Redesigning a nanobody against a tetratricopeptide repeat protein

A phenylalanine near the end of a helix marks the site on this target, a tetratricopeptide repeat protein from an unclassified Mesorhizobium. The binder is a 123-residue nanobody. All structures and binding outcomes here come from computer models, not measurements.

Target sequence: NRGIAWSAKHEYDLAIADDDQAIDLDPENAKAYYNRALAWANKGDNDRAIADYNQAISLDPKYSDSYSGRGLMWARKQELDRAIADYDQAIGLNANHAIAYHNRGLAWFGKGEPDRAIADLDRSIVLDPKDA

Starting nanobody: QVQLVESGGGLVQAGGSLRLSCTASGRTSSIAVIAWFRQAPGKERDRVSAIMWSNGNTWYHDSVKGRFTISRDNAKNTVYLQMNSLKPEDTAVYYCAALISGYVGVRGPYYYWGQGTQVTVSS

Backbone model:
Amino acid sequence: NRGIAWSAKHEYDLAIADDDQAIDLDPENAKAYYNRALAWANKGDNDRAIADYNQAISLDPKYSDSYSGRGLMWARKQELDRAIADYDQAIGLNANHAIAYHNRGLAWFGKGEPDRAIADLDRSIVLDPKDA
Amino acid sequence: QVQLVESGGGLVQAGGSLRLSCTASGRTSSIAVIAWFRQAPGKERDRVSAIMWSNGNTWYHDSVKGRFTISRDNAKNTVYLQMNSLKPEDTAVYYCAALISGYVGVRGPYYYWGQGTQVTVSS
């Protein structure tokens, strides 16, 4: 249990170190900032994740996954309007972005708009049904 | 992973009541929403009700509004569906499902499903 949690944290630290090096070698590497944002997000550091998502978006404003990721960070911070705006952007760039529909649905639910939430959650199931 | 166990189904006469329970285990801290679905013979599985774990916000399908009440007991990792004024049309297998908190960069699974519990409403 603790060993599993330690192992996951160690892998995120290694990912951050690799991304730091990639950014050192090429400061305009949008994917490296995106990947570092993912690692910070998975470690629970939402603010550092947002900073790196911002940089990834600045360098590659059409990469839908960066908006989806930043939106989740806003949602974790209970800034649901900002989260939804980012999810809207991700869906506008990729109409089949299952994760963005899922997360926007949860944000609508959190705002007390359950009909909108259910519409998004139903869409996310259609786009990416579980096969586990 | 998340595992879900339903209970409380059975046979009941029209106008009667049943209370379904859905108990979650495993990585329960990742659960954002618990929903009840039902599937009657020859029909697709339909969402009946949902409750957001963190704030208690609820949703009900129009066909059950005023008759069904969803509630939660976070300490027991359990969600209840109180079904009153039951009609033969409510006859179905009822499934609970757990919707997981939003993911960063990783696709599904978004839902974990219970095994289902039969509800039969006789006229």

Numbering is sequential along each chain and follows no antibody scheme. Changed residues belong to the binder, and the residues they touch belong to the target. Each trial builds on, and is compared with, the best design so far.

Trial 1. CDR2's W59 lies against P114, D115 and I118 and hydrogen-bonds to D115, while CDR3's G102 grazes L72 and N103. What does W59->V + G102->F do?

Result: The modelled interaction gets much weaker, so the starting design stays. F102 gains contacts with L72, A75, N103 and L106, but V59 loses D115, which may matter more.

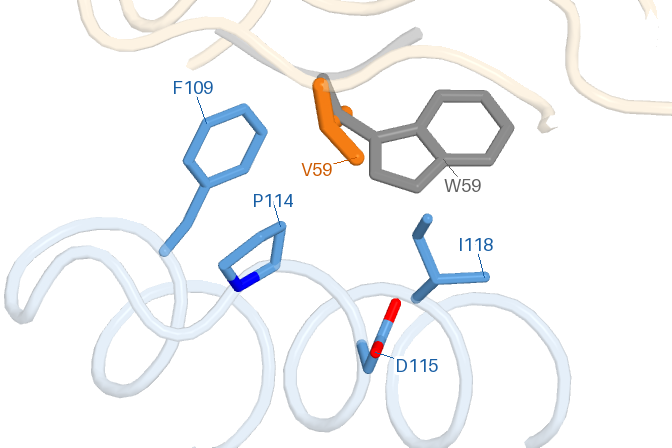
W59->V beside target F109, P114, D115 and I118, with the old side chain gray, the new one orange and target residues blue. In every panel, a dashed line is a polar contact in that particular model; the text goes by what most predictions agree on, which may be fewer bonds.

Trial 2. CDR3's V104 rests on L38, A41 and L72, and G102 has little contact. How does G102->L + V104->A fare?

Result: It is predicted to strengthen binding and becomes the best design so far. L102 meets I99 and H102, while A104 keeps only L38. Leucine plausibly covers surface that glycine leaves bare, though neither change is tested alone.

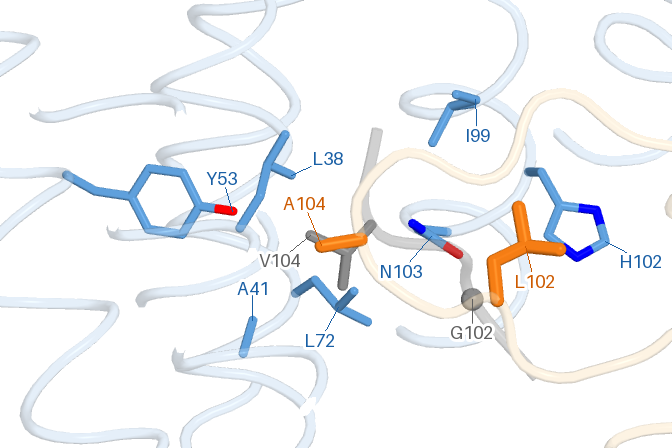
G102->L + V104->A among target residues including L38, L72, I99 and H102.

Trial 3. CDR2's N57 touches F109 and hydrogen-bonds to its backbone, and CDR3's R107 now forms a salt bridge with D65. What follows from N57->W + R107->K?

Result: The calculation disfavors the pair, and it is dropped. W57 contacts F109 and G112 without the hydrogen bond, and K107 finds no stable partner. Either change could be responsible.

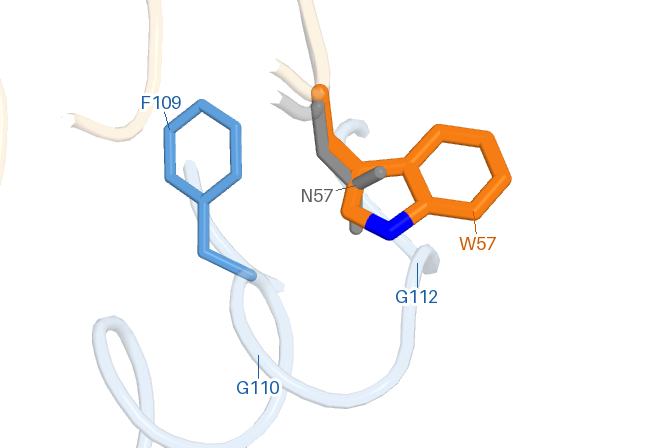
N57->W near target F109, G110 and G112.

Trial 4. In CDR3, I100 makes a backbone hydrogen bond to H102, R107 pairs with D65, and Y111 lies on I125 and bonds to L121's backbone. What about I100->V + R107->I + Y111->R?

Result: Predicted binding weakens sharply, and none is kept. V100 retains its bond and R111 still touches I125, but the salt bridge and the bond to L121 disappear, possibly explaining the decline.

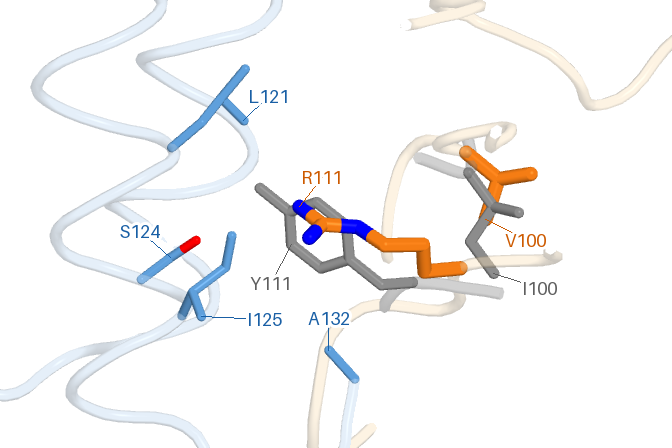
I100->V + Y111->R, shown with target L121, S124 and I125.

Trial 5. Along CDR3, L102 contacts I99 and H102, Y103 brushes N42, L72 and R76, and A104 touches L38. How does L102->D + Y103->E + A104->M compare?

Result: The set is predicted to be deleterious and is discarded. M104 adds N42, but neither acidic residue holds a contact. Aspartate probably makes a poor partner for the nonpolar I99.

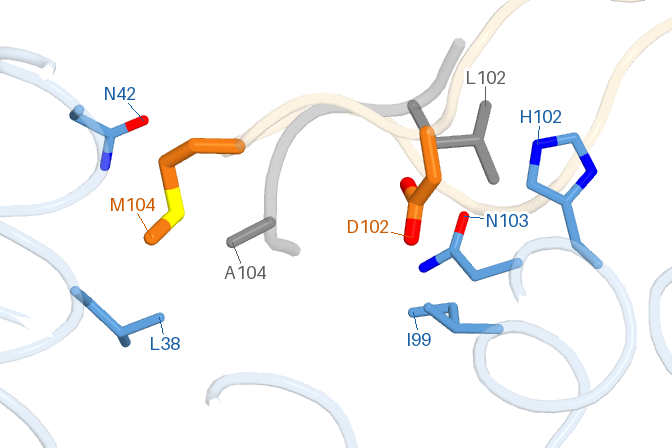
L102->D + A104->M near target L38, N42, I99 and H102, with the old binder overlaid on the new pose.

Trial 6. CDR3's G105 only skims L38, while L102 rests on I99 and H102, and Y111 on I125. What happens with L102->M + G105->T + Y111->I?

Result: The modelled interaction gets weaker, so nothing carries forward. M102 trades I99 for L72 and N103, T105 has no lasting contact, and I111 lacks the tyrosine's bond to L121. The cost may be shared.

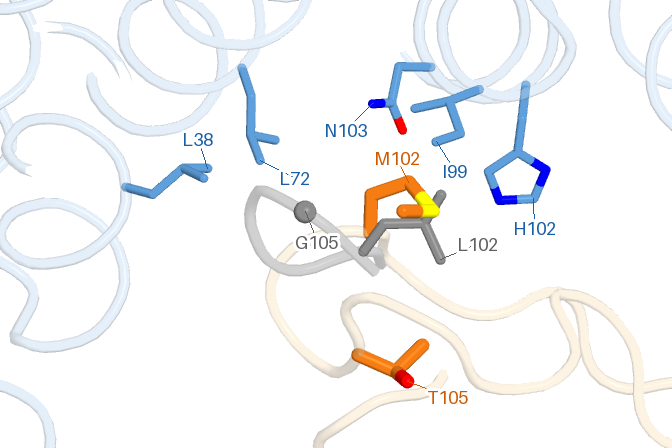
L102->M + G105->T with target L38, L72, I99, H102 and N103.

Trial 7. W59 covers P114, D115 and I118, and L102 covers I99 and H102. What is the effect of W59->H + L102->W?

Result: The calculation strongly disfavors both together, and they are set aside. H59 loses D115, perhaps because its ring is too short. W102 makes a backbone bond to N103 but gives up leucine's packing.

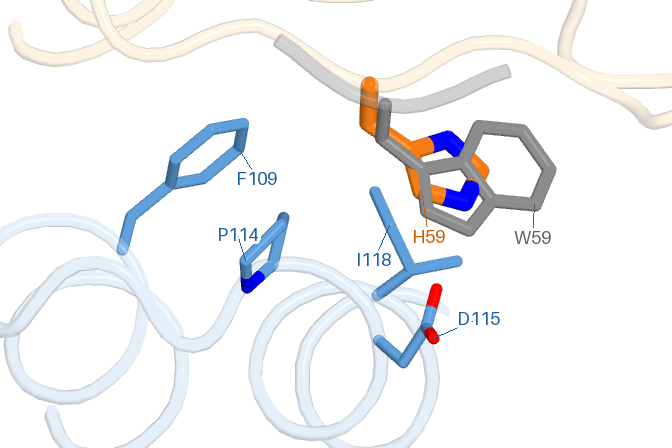
W59->H beside target F109, P114, D115 and I118.

Trial 8. CDR2's M52 sits against F109 and G110, and Y111 engages L121 and I125. How does M52->W + Y111->L turn out?

Result: Binding is predicted to be far weaker, and the pair is dropped. W52 keeps methionine's partners, but binder N57 stops packing against F109, suggesting crowding. L111 loses both partners and merely grazes D131.

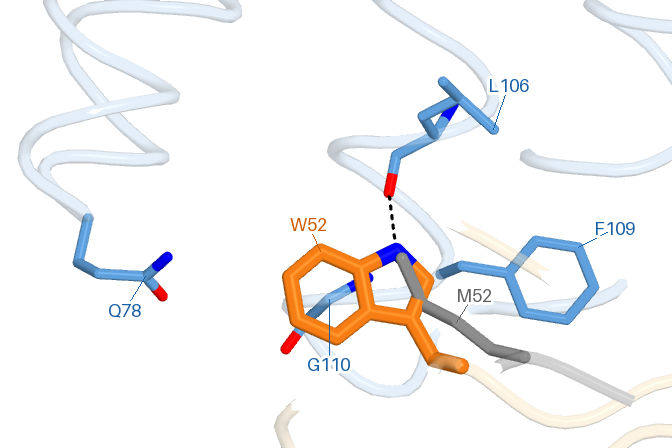
M52->W with target Q78, L106, F109 and G110.

Trial 9. N57 touches F109 and bonds to its backbone, while CDR3's G108 has no regular partner. What does N57->V + G108->S bring?

Result: The pair is predicted to be beneficial and gives the new best design so far. V57 fits against F109, G112 and P114, and binder N55 picks up a bond to F109's backbone. S108 makes no stable contact, so valine's broader packing is the likelier explanation.

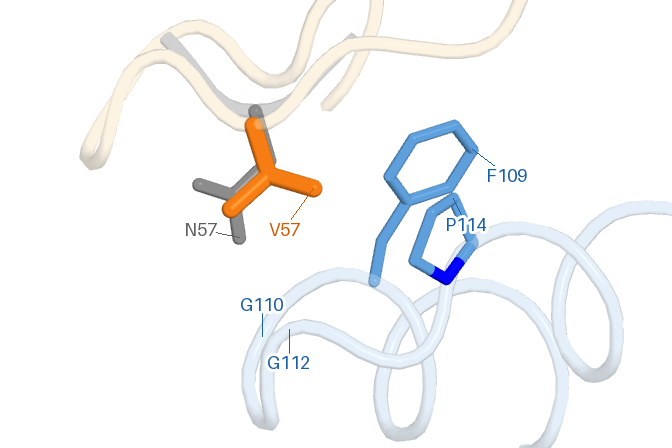
N57->V among target F109, G110, G112 and P114.

Trial 10. W59 holds P114, D115 and I118, while in CDR3, G105 skims Y34 and L38, and P109 skims D131. What comes of W59->V + G105->F + P109->K?

Result: The modelled interaction gets much weaker, and the set is discarded. V59 again loses D115, and the other two make little or no contact. The binder shifts, shedding contacts with L106, F109 and G110, so the cause may extend beyond position 59.

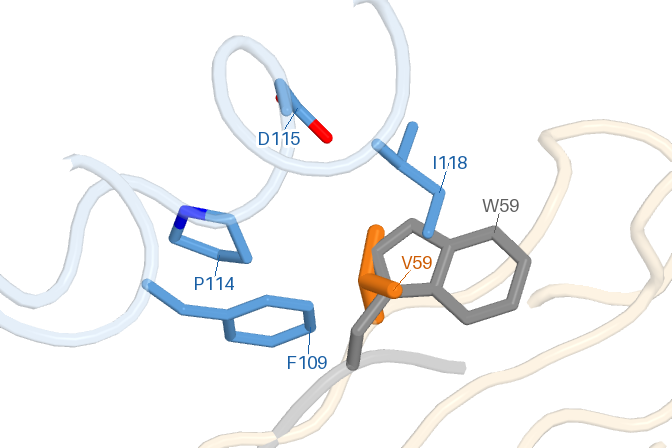
W59->V alongside target F109, P114, D115 and I118.

Trial 11. R107 now has no settled partner, whereas CDR3's Y110 contacts A98, H102, D128 and D131 and hydrogen-bonds to D128. How does R107->Y + Y110->L perform?

Result: It is predicted to weaken binding and is not kept. Y107 gains nothing, L110 retains only H102, and the binder moves. Leucine probably lacks the reach and hydroxyl that serve tyrosine here.

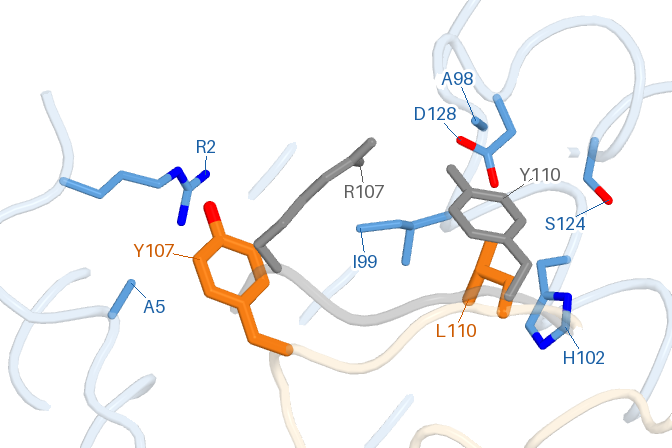
R107->Y + Y110->L with target residues including A98, I99, H102 and D128.

Trial 12. G105 lightly touches Y34 and L38, and R107 remains unpaired. What is the verdict on G105->I + R107->S?

Result: The calculation disfavors it, leaving the best design so far unchanged. I105 gains packing on L38 and S107 stays unengaged, but binder V33 and L99 lose L106, and L102 loses I99. Replacing the flexible glycine may distort the loop.

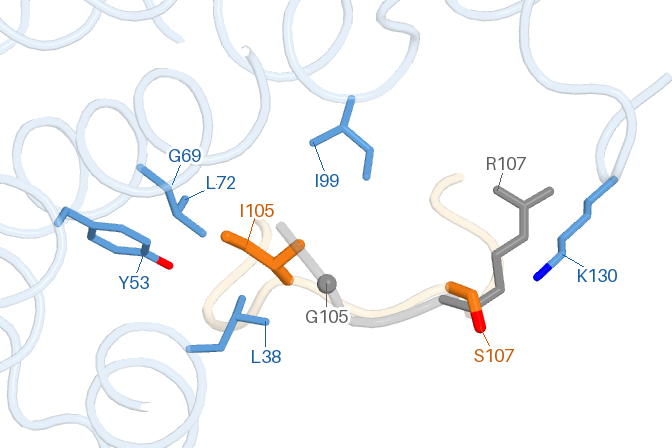
G105->I + R107->S with target L38, L72 and I99, the old binder superposed on the new pose.

Trial 13. CDR2's N55 hydrogen-bonds to the backbones of F109 and G110, while L102 contacts I99 and H102 and makes a backbone bond to N103. What does N55->G + L102->D do?

Result: The pair is predicted to be strongly deleterious and is dropped. G55 loses both bonds. D102 forms a salt bridge with R76, but binder Y103 loses its own bond to R76, and the new charge pair apparently cannot offset the losses.

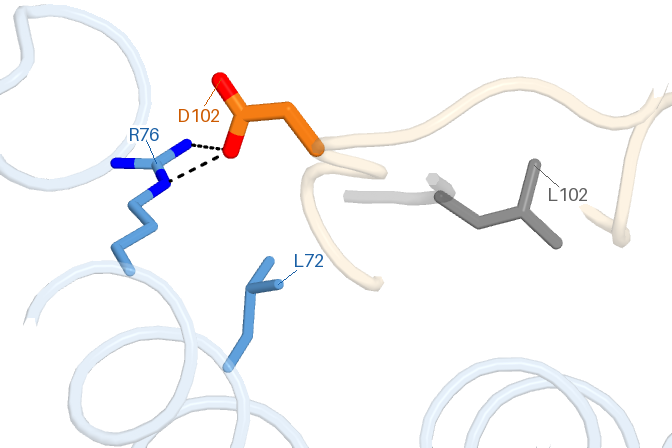
L102->D near target L72 and R76, with the old binder overlaid on the new pose.

Trial 14. N55 bonds to F109 and G110, and CDR3's S101 brushes L72, N103 and L106. What about N55->R + S101->R?

Result: Predicted binding weakens, so neither is retained. R55 keeps only the G110 bond, and R101 just grazes L106. Two long, charged side chains may fit poorly, since binder V33 and L99 also lose L106.

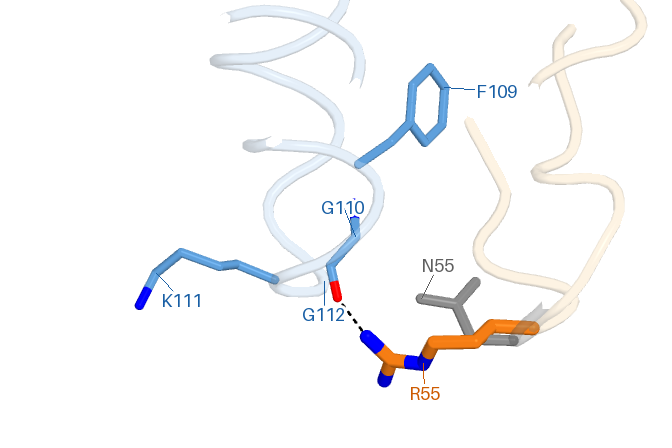
N55->R beside target F109, G110, K111 and G112.

Trial 15. V57 nestles against F109, G112 and P114, and I100 bonds through its backbone to H102. How does V57->N + I100->L compare?

Result: The modelled interaction gets weaker, and the pair is set aside. L100 preserves the backbone bond. N57 takes the F109 bond back from binder N55 but loses G112 and P114, supporting the idea that valine suits this spot.

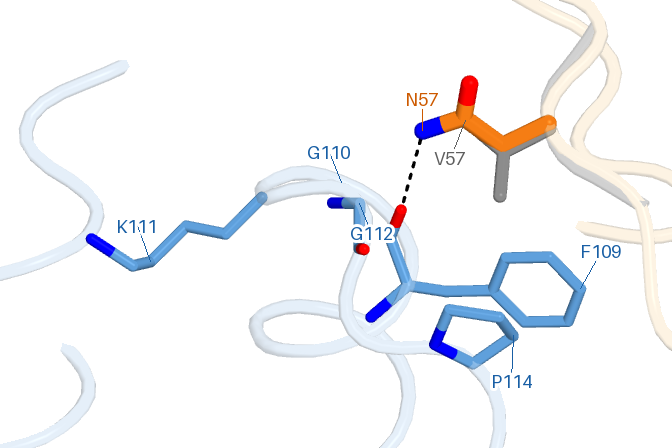
V57->N among target F109, G110, G112 and P114.

Trial 16. G105 skims Y34 and L38, and Y111 now rests only on I125. What follows from G105->L + Y111->F?

Result: The calculation strongly disfavors the pair, which is discarded. L105 contacts L38 and F111 keeps I125, yet binder V33 and L99 lose L106, and A50 loses F109. As with isoleucine, bulk at 105 may disturb distant packing.

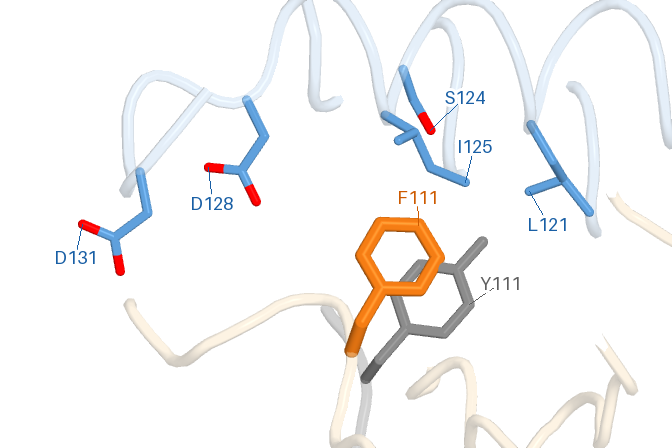
Y111->F with target L121, S124, I125 and D128.

Trial 17. In CDR3, L99 contacts H102, L106 and L121, I100 bonds to H102, and Y103 lies on N42, L72 and R76, hydrogen-bonding to R76. What happens with L99->A + I100->L + Y103->E?

Result: It is predicted to strengthen binding, and all three are kept. L100 retains the backbone bond, A99 and E103 touch the target only lightly, and the binder shifts. The contacts do not explain the gain.

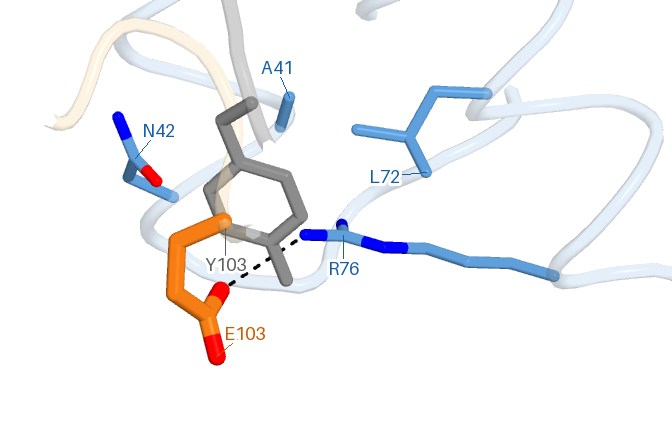
Y103->E near target A41, N42, L72 and R76.

This design is the best overall, with a confidently modelled interface and much stronger predicted binding than the start. It carries N57->V + L99->A + I100->L + G102->L + Y103->E + V104->A + G108->S.

Final nanobody: QVQLVESGGGLVQAGGSLRLSCTASGRTSSIAVIAWFRQAPGKERDRVSAIMWSNGVTWYHDSVKGRFTISRDNAKNTVYLQMNSLKPEDTAVYYCAAALSLEAGVRSPYYYWGQGTQVTVSS

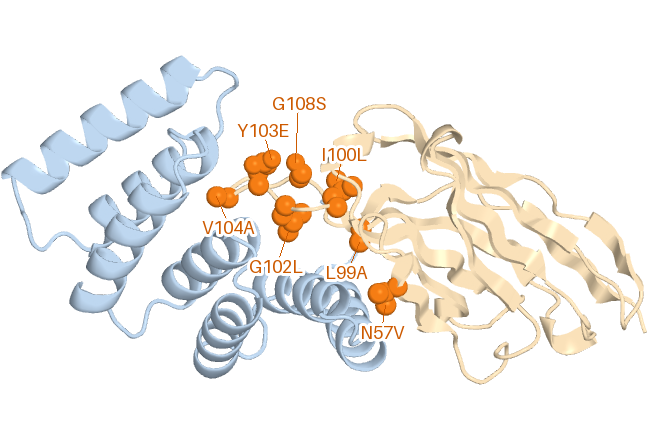
The final complex, with the target pale blue, the binder pale orange and side chains that differ from the start as orange spheres.

What does this target want? The predictions favor nonpolar side chains around target F109, supplied by binder V33, A50, M52 and V57, with N55 bonding to the adjacent backbone. They favor tryptophan at 59, which covers P114 and I118 while bonding to D115, beside the framework salt bridge from binder R47 to D122. In CDR3 they favor leucine at 102 against target I99 and H102, tyrosine at 111 against I125, and backbone bonds from 100 to H102 and from 104 to N42.

The calculations argue against shrinking W59 or Y110, replacing N55 or Y111, putting aspartate or an aromatic ring at 102, and enlarging M52 or G105. Every replacement of R107 also belongs to a disfavored design, although it has no final contact. Because changes always come in groups, these preferences remain inferences.